# A nanobody against the toxin CcdB

The starting design is a nanobody that sits against the toxin CcdB from Paracoccaceae, using all three CDR loops and part of its framework.

Target sequence: MSSQFDLYRDPQGGLLLVLQSDAVDTLDTRVFASVVPAGKGGISALDRLSVPLIFAEREYRVMLNLLGTARLGRMGERVGTYPHLRDQITRAFDLLYSGL

Starting nanobody: EVQLVESGGGLVQAGGSLRLSCAASGFTSDEYNDYWYRQAPGKQRVVVASIYSSGYARYSNSVKGRFTISRDNAKNTVYLQMNSLKPEDTAVYYCARQEYEDGAWIRHWGQGTQVTVSS

Modelled complex:
Amino acid sequence: MSSQFDLYRDPQGGLLLVLQSDAVDTLDTRVFASVVPAGKGGISALDRLSVPLIFAEREYRVMLNLLGTARLGRMGERVGTYPHLRDQITRAFDLLYSGL
Amino acid sequence: EVQLVESGGGLVQAGGSLRLSCAASGFTSDEYNDYWYRQAPGKQRVVVASIYSSGYARYSNSVKGRFTISRDNAKNTVYLQMNSLKPEDTAVYYCARQEYEDGAWIRHWGQGTQVTVSS
Repeated sequence: MSSQFDLYRDPQGGLLLVLQSDAVDTLDTRVFASVVPAGKGGISALDRLSVPLIFAEREYRVMLNLLGTARLGRMGERVGTYPHLRDQITRAFDLLYSGL
Repeated sequence: EVQLVESGGGLVQAGGSLRLSCAASGFTSDEYNDYWYRQAPGKQRVVVASIYSSGYARYSNSVKGRFTISRDNAKNTVYLQMNSLKPEDTAVYYCARQEYEDGAWIRHWGQGTQVTVSS
């Protein structure tokens, strides 16, 4: 069973962070954001919709503009969990949805 | 001007302890994540400890249980307590701060402090 803010490595090697609330965990699908390696510095449009995440001693970015869905059986292996990012992720969602 | 200044590095025997300090000044945001990175000779700089704006701390597997990151917000100082040191901990240690500014996360680096662990 997946939980909100669990990190998965899909079969193609991509990293996916579960965004879907545990309150709707009876569904057989999950909404996720793509997690990509961090680039070198500077402010960009992607930085405003991204949240820093450390995995395997390296910085990644949770990309709130790169959302997707998958069925539970297609998400691959759980490789971590990041509930401490909740508030930062919520703010990025607010920016995306309402422009705040 | 923003600044991060590390101190507390040095030479220590294996099994010993050191405490690194990182004094921050000039930052205007009150939301930031702080990190300790290290870079061994010939290797990439890697994150060994993180402390988020919430106060939540995370560690790499190589230091978990031996190192502790902490932050004193009143003194604007980040610490790394390093216990049970091993020769493989030998590296230049850098503090870094990512502050949230105008919708983006901006990273700033300290100059680094050398830690050498002798066997």

The nanobody's CDR2 lies by target His84 and Leu85, while CDR1 reaches target Gln88 and Arg91, all helical residues. CDR3 shares the latter pair and extends to target Pro52, Glu59 and Ile43. The framework meets target Ile54, Glu57 and Arg58.

Numbering is sequential along each chain, not by an antibody scheme, and residues are the nanobody's unless assigned to the target. All structures and binding effects here are model predictions, so experiments might show otherwise.

## Around the target's helical face

What happens when Y100A cuts a CDR3 tyrosine back to a methyl group? Predicted affinity is lower. Tyr100 rests against target Arg91 and hydrogen-bonds to it. The variant cannot be placed reliably, but alanine is probably too small to replace either interaction.

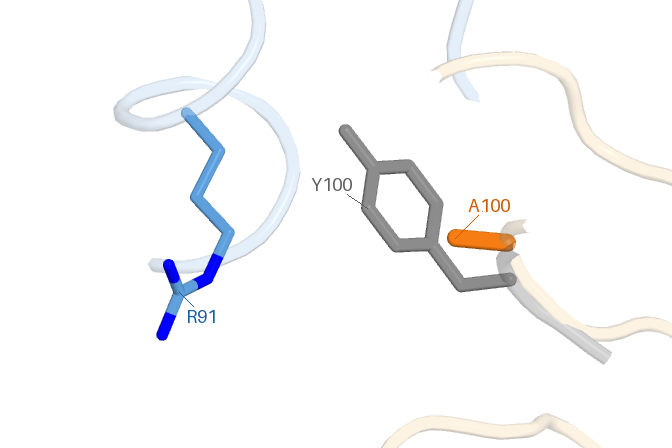
Y100A beside target Arg91, with the old side chain in gray, the new one in orange and the target in blue. These views use one predicted model apiece and draw its polar contacts as dashes; only those that persist from model to model count as bonds in the text.

How does W105H, a smaller ring in the same loop, fare? It is expected to reduce affinity sharply. Trp105 lies against target Pro52 and Gln88, spanning a strand and a helix. Histidine's placement is uncertain, and it may offer too little nonpolar surface for that span.

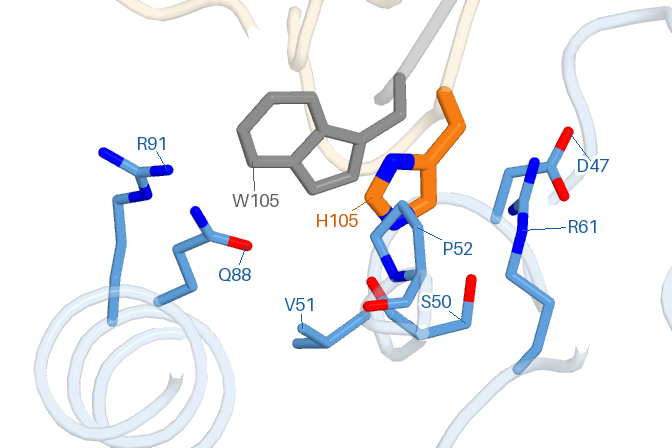
W105H laid onto the earlier design's pose, with target Asp47, Ser50, Val51, Pro52, Arg61, Gln88 and Arg91.

What about trading charge for a ring in CDR2, with R58Y? This design is expected to be a weaker binder. The nanobody's Arg58 lies along target Tyr82 and His84 and hydrogen-bonds to the backbone of target Thr81. No dependable pose emerges with tyrosine, which may be too rigid to follow the same path.

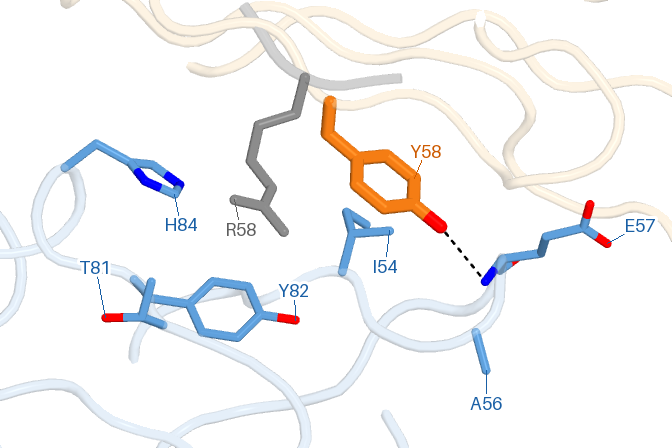
R58Y with target Ile54, Ala56, Glu57, Thr81, Tyr82 and His84.

What if G103H gives a CDR3 glycine a side chain? Predicted affinity is higher. Gly103 only grazes target Asp47 and Arg48, whereas His103 settles against that arginine. The added contact with this target loop plausibly explains the gain, and the design becomes the current lead, so G103H is carried forward.

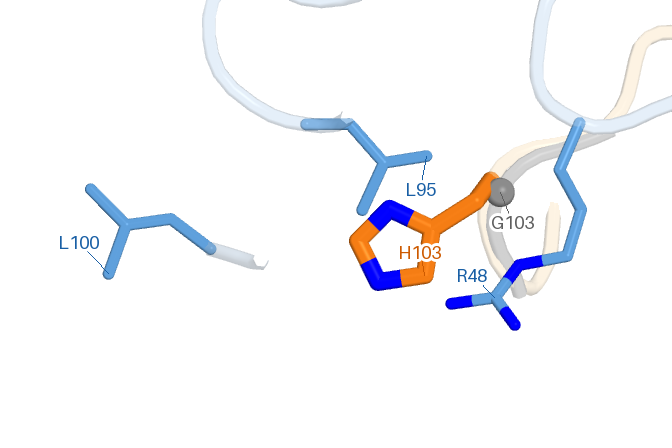
G103H with target Arg48, Leu95 and Leu100.

## CDR2 and target His84

How does the current lead respond to Y52N? Its predicted affinity is much lower. Tyr52 covers target His84 and Leu85. The variant's contacts are uncertain, but a short polar amide seems a poor substitute for a ring against those side chains.

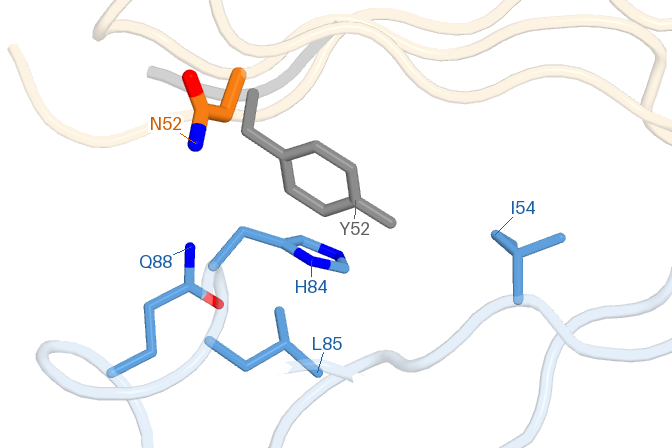
Y52N laid onto the earlier design's pose, with target Ile54, His84, Leu85 and Gln88.

And a longer amide nearby, Y56Q? The substitution is expected to reduce affinity. Tyr56 also leans on target His84, and glutamine, for which no clear arrangement emerges, presumably gives up that contact between rings.

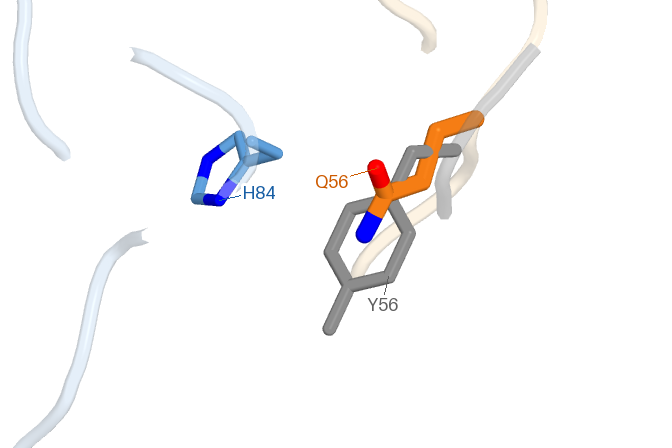
Y56Q beside target His84.

## Along CDR3

What does E101V do by replacing an acid with a small hydrophobic residue? It lowers predicted affinity. Neither Glu101 nor Val101 touches the target consistently, so the contacts do not explain the result.

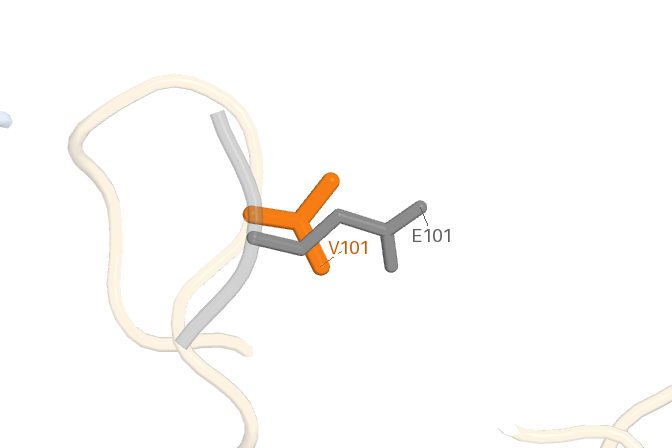
E101V, with no target residue close enough to be drawn.

What follows when I106P puts proline in the loop? The design is expected to be a far weaker binder. Ile106 touches target Ile43 in the starting design but has no steady partner in the current lead. The variant has no trustworthy pose; one possibility is that proline distorts the loop.

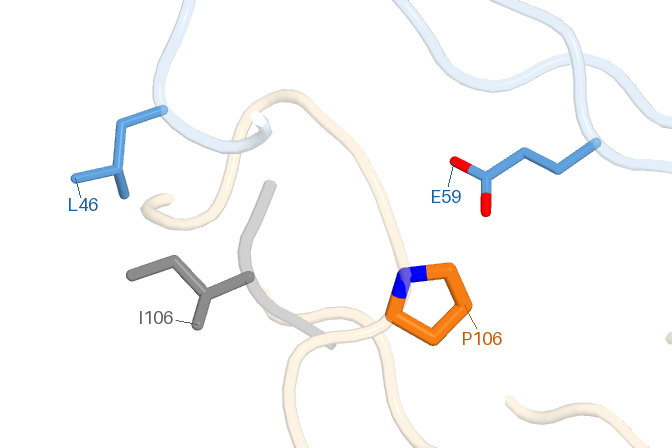
I106P laid onto the earlier design's pose, with target Leu46 and Glu59.

How does a flexible hydrophobic chain serve in W105M? Predicted affinity is far lower. Methionine cannot be positioned with confidence, and it lacks the broad face that Trp105 presents to target Pro52 and Gln88. Hydrophobicity alone appears insufficient.

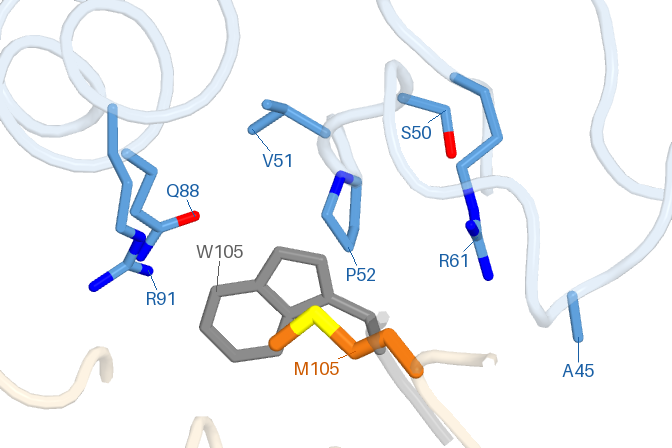
W105M laid onto the earlier design's pose, with target Ala45, Ser50, Val51, Pro52, Arg61, Gln88 and Arg91.

What comes of exchanging an amide for a branched hydrocarbon in Q98I? A large reduction in affinity is expected. Gln98 sits against target Pro52 and hydrogen-bonds to target Glu59. The new geometry is unresolved, but isoleucine's side chain cannot form that bond, which may account for the loss.

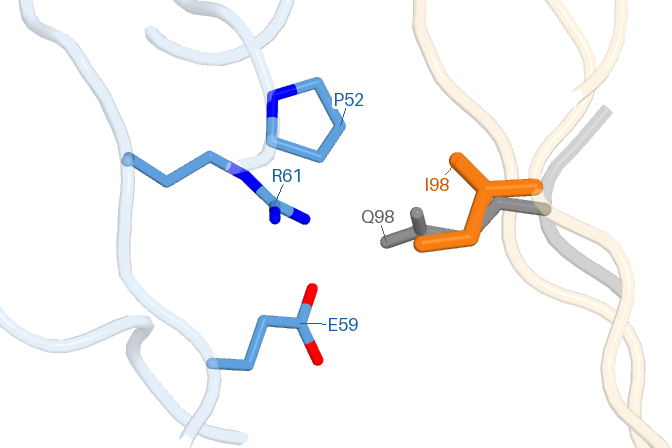
Q98I with target Pro52, Glu59 and Arg61.

Where does W105Y, one large aromatic for another, leave the design? It is expected to be a much weaker binder, and its pose is in doubt. Taken with histidine and methionine, this suggests that spanning target Pro52 and Gln88 depends on the size and shape of tryptophan's fused rings.

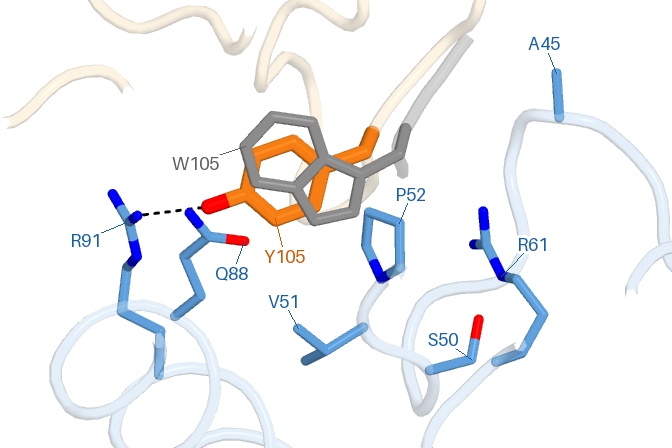
W105Y with target Ala45, Ser50, Val51, Pro52, Arg61, Gln88 and Arg91.

What is the effect of moving a branch point with I106L? Predicted affinity is much lower. With no persistent contact for Ile106 and no reliable placement for leucine, the interface offers no explanation. Leucine has an ordinary backbone, so proline's rigidity cannot be the whole story at this position.

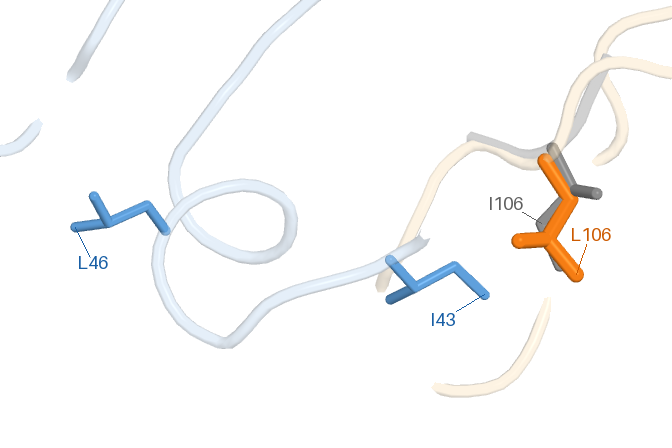
I106L with target Ile43 and Leu46.

## Across CDR2 and CDR3

What happens if Y52F removes just a hydroxyl? This is expected to reduce affinity greatly. Phenylalanine could in principle cover target His84 and Leu85 as Tyr52 does, yet it yields no convincing pose. Alongside Y52N, this suggests that both ring and hydroxyl matter, although the current lead's contacts do not show why the hydroxyl should.

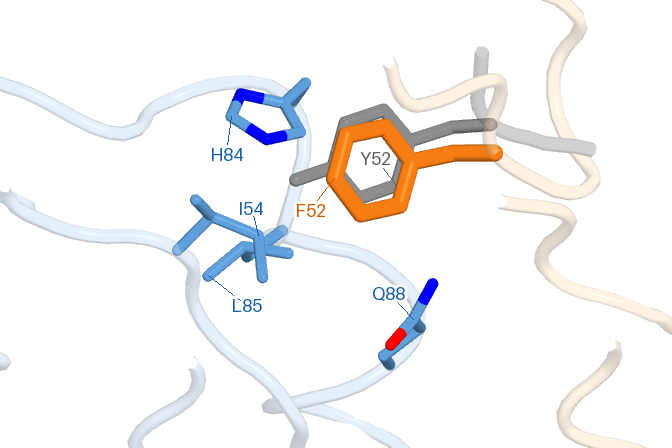
Y52F with target Ile54, His84, Leu85 and Gln88.

How does CDR3 take the negative charge of I106E? Predicted affinity is lower, though the drop is smaller than with proline or leucine. Again there is no steady contact to lose and no secure pose to inspect. Isoleucine's particular shape may support the loop in a way none of these replacements does.

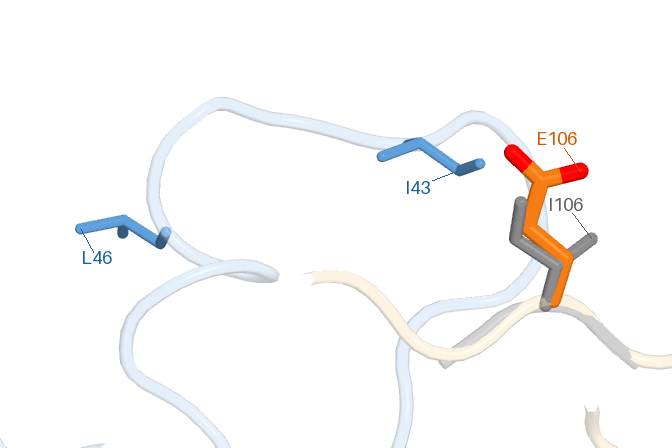
I106E with target Ile43 and Leu46.

What about Y56T, which offers a hydroxyl on a short side chain? A weaker binder is expected. Threonine's position is unclear, but the result matches glutamine's and suggests that Tyr56 contributes by setting its ring against target His84.

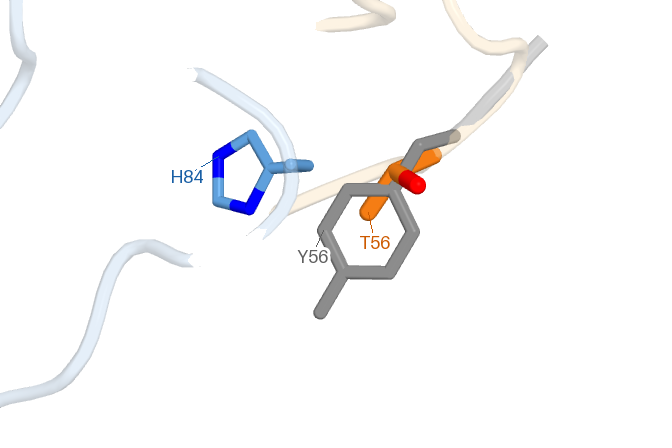
Y56T beside target His84.

How does a compact, uncharged residue fare in R58V? Predicted affinity is far lower. Valine gives no well-defined complex and is probably too short to reach target Thr81, Tyr82 and His84 as arginine does. Tyrosine's milder penalty could reflect the bulk it retains, though it was tried before G103H.

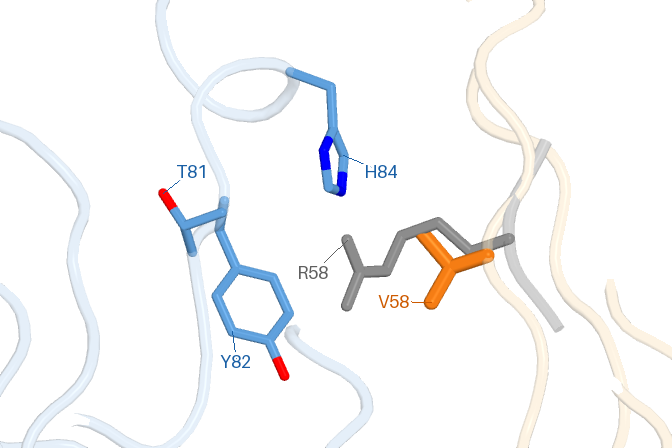
R58V with target Thr81, Tyr82 and His84.

What does R107K do by exchanging one positive residue for another in CDR3? It is expected to enhance affinity greatly, and this design becomes the current lead. Arg107 and Lys107 each form a salt bridge with target Glu59, so that contact alone does not explain the gain. Lysine's smaller charged group may let the loop sit more comfortably.

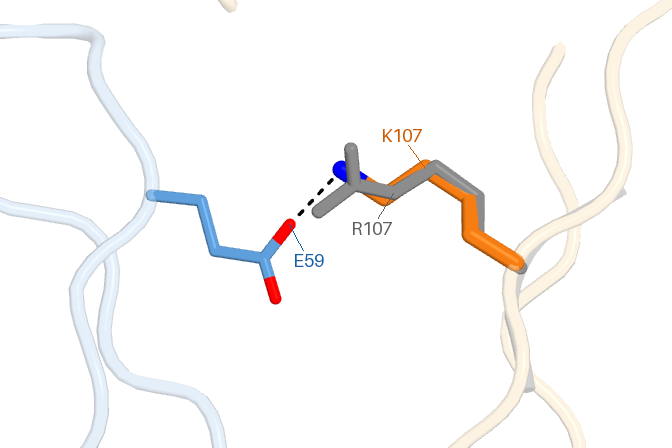
R107K beside target Glu59.

## The interface as a whole

The best design of the series combines G103H and R107K. It is expected to be a much stronger binder than the start, and its interface is modelled with moderate confidence.

Final nanobody: EVQLVESGGGLVQAGGSLRLSCAASGFTSDEYNDYWYRQAPGKQRVVVASIYSSGYARYSNSVKGRFTISRDNAKNTVYLQMNSLKPEDTAVYYCARQEYEDHAWIKHWGQGTQVTVSS

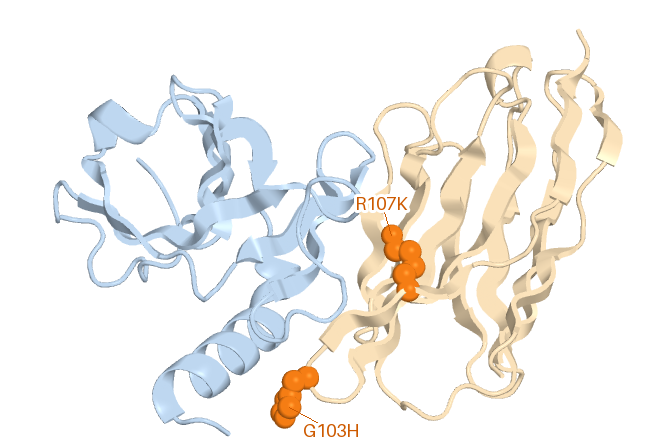
The whole final complex, with the target in pale blue, the nanobody in pale orange and the G103H and R107K side chains as orange spheres.

Here Asp102 forms a salt bridge with target Arg48, and His103 also reaches target Leu95. Ile106 rests on target Ala45 and Leu46, and Tyr52 hydrogen-bonds to target His84, which may hint at why those two nanobody positions are so sensitive. The nanobody's Arg58 keeps its packing but no longer bonds to target Thr81.

Against this target, the predictions favor tryptophan at 105 across target Pro52 and Gln88, and tyrosines at 52 and 56 with a long arginine at 58 around target His84. They favor tyrosine at 100 against target Arg91 and histidine over glycine at 103 beside target Arg48. Target Glu59 is best served by a hydrogen-bonding glutamine at 98 and a positive residue at 107, with lysine preferred to arginine. The framework contacts with target Ile54 and Glu57 persist, though no substitution tests them.

The predictions argue against shrinking the aromatic residues, removing the polar groups at 58 and 98, or assuming that residues without steady contacts, such as Glu101, are free to change. Even swaps as conservative as Y52F and I106L carry large predicted costs.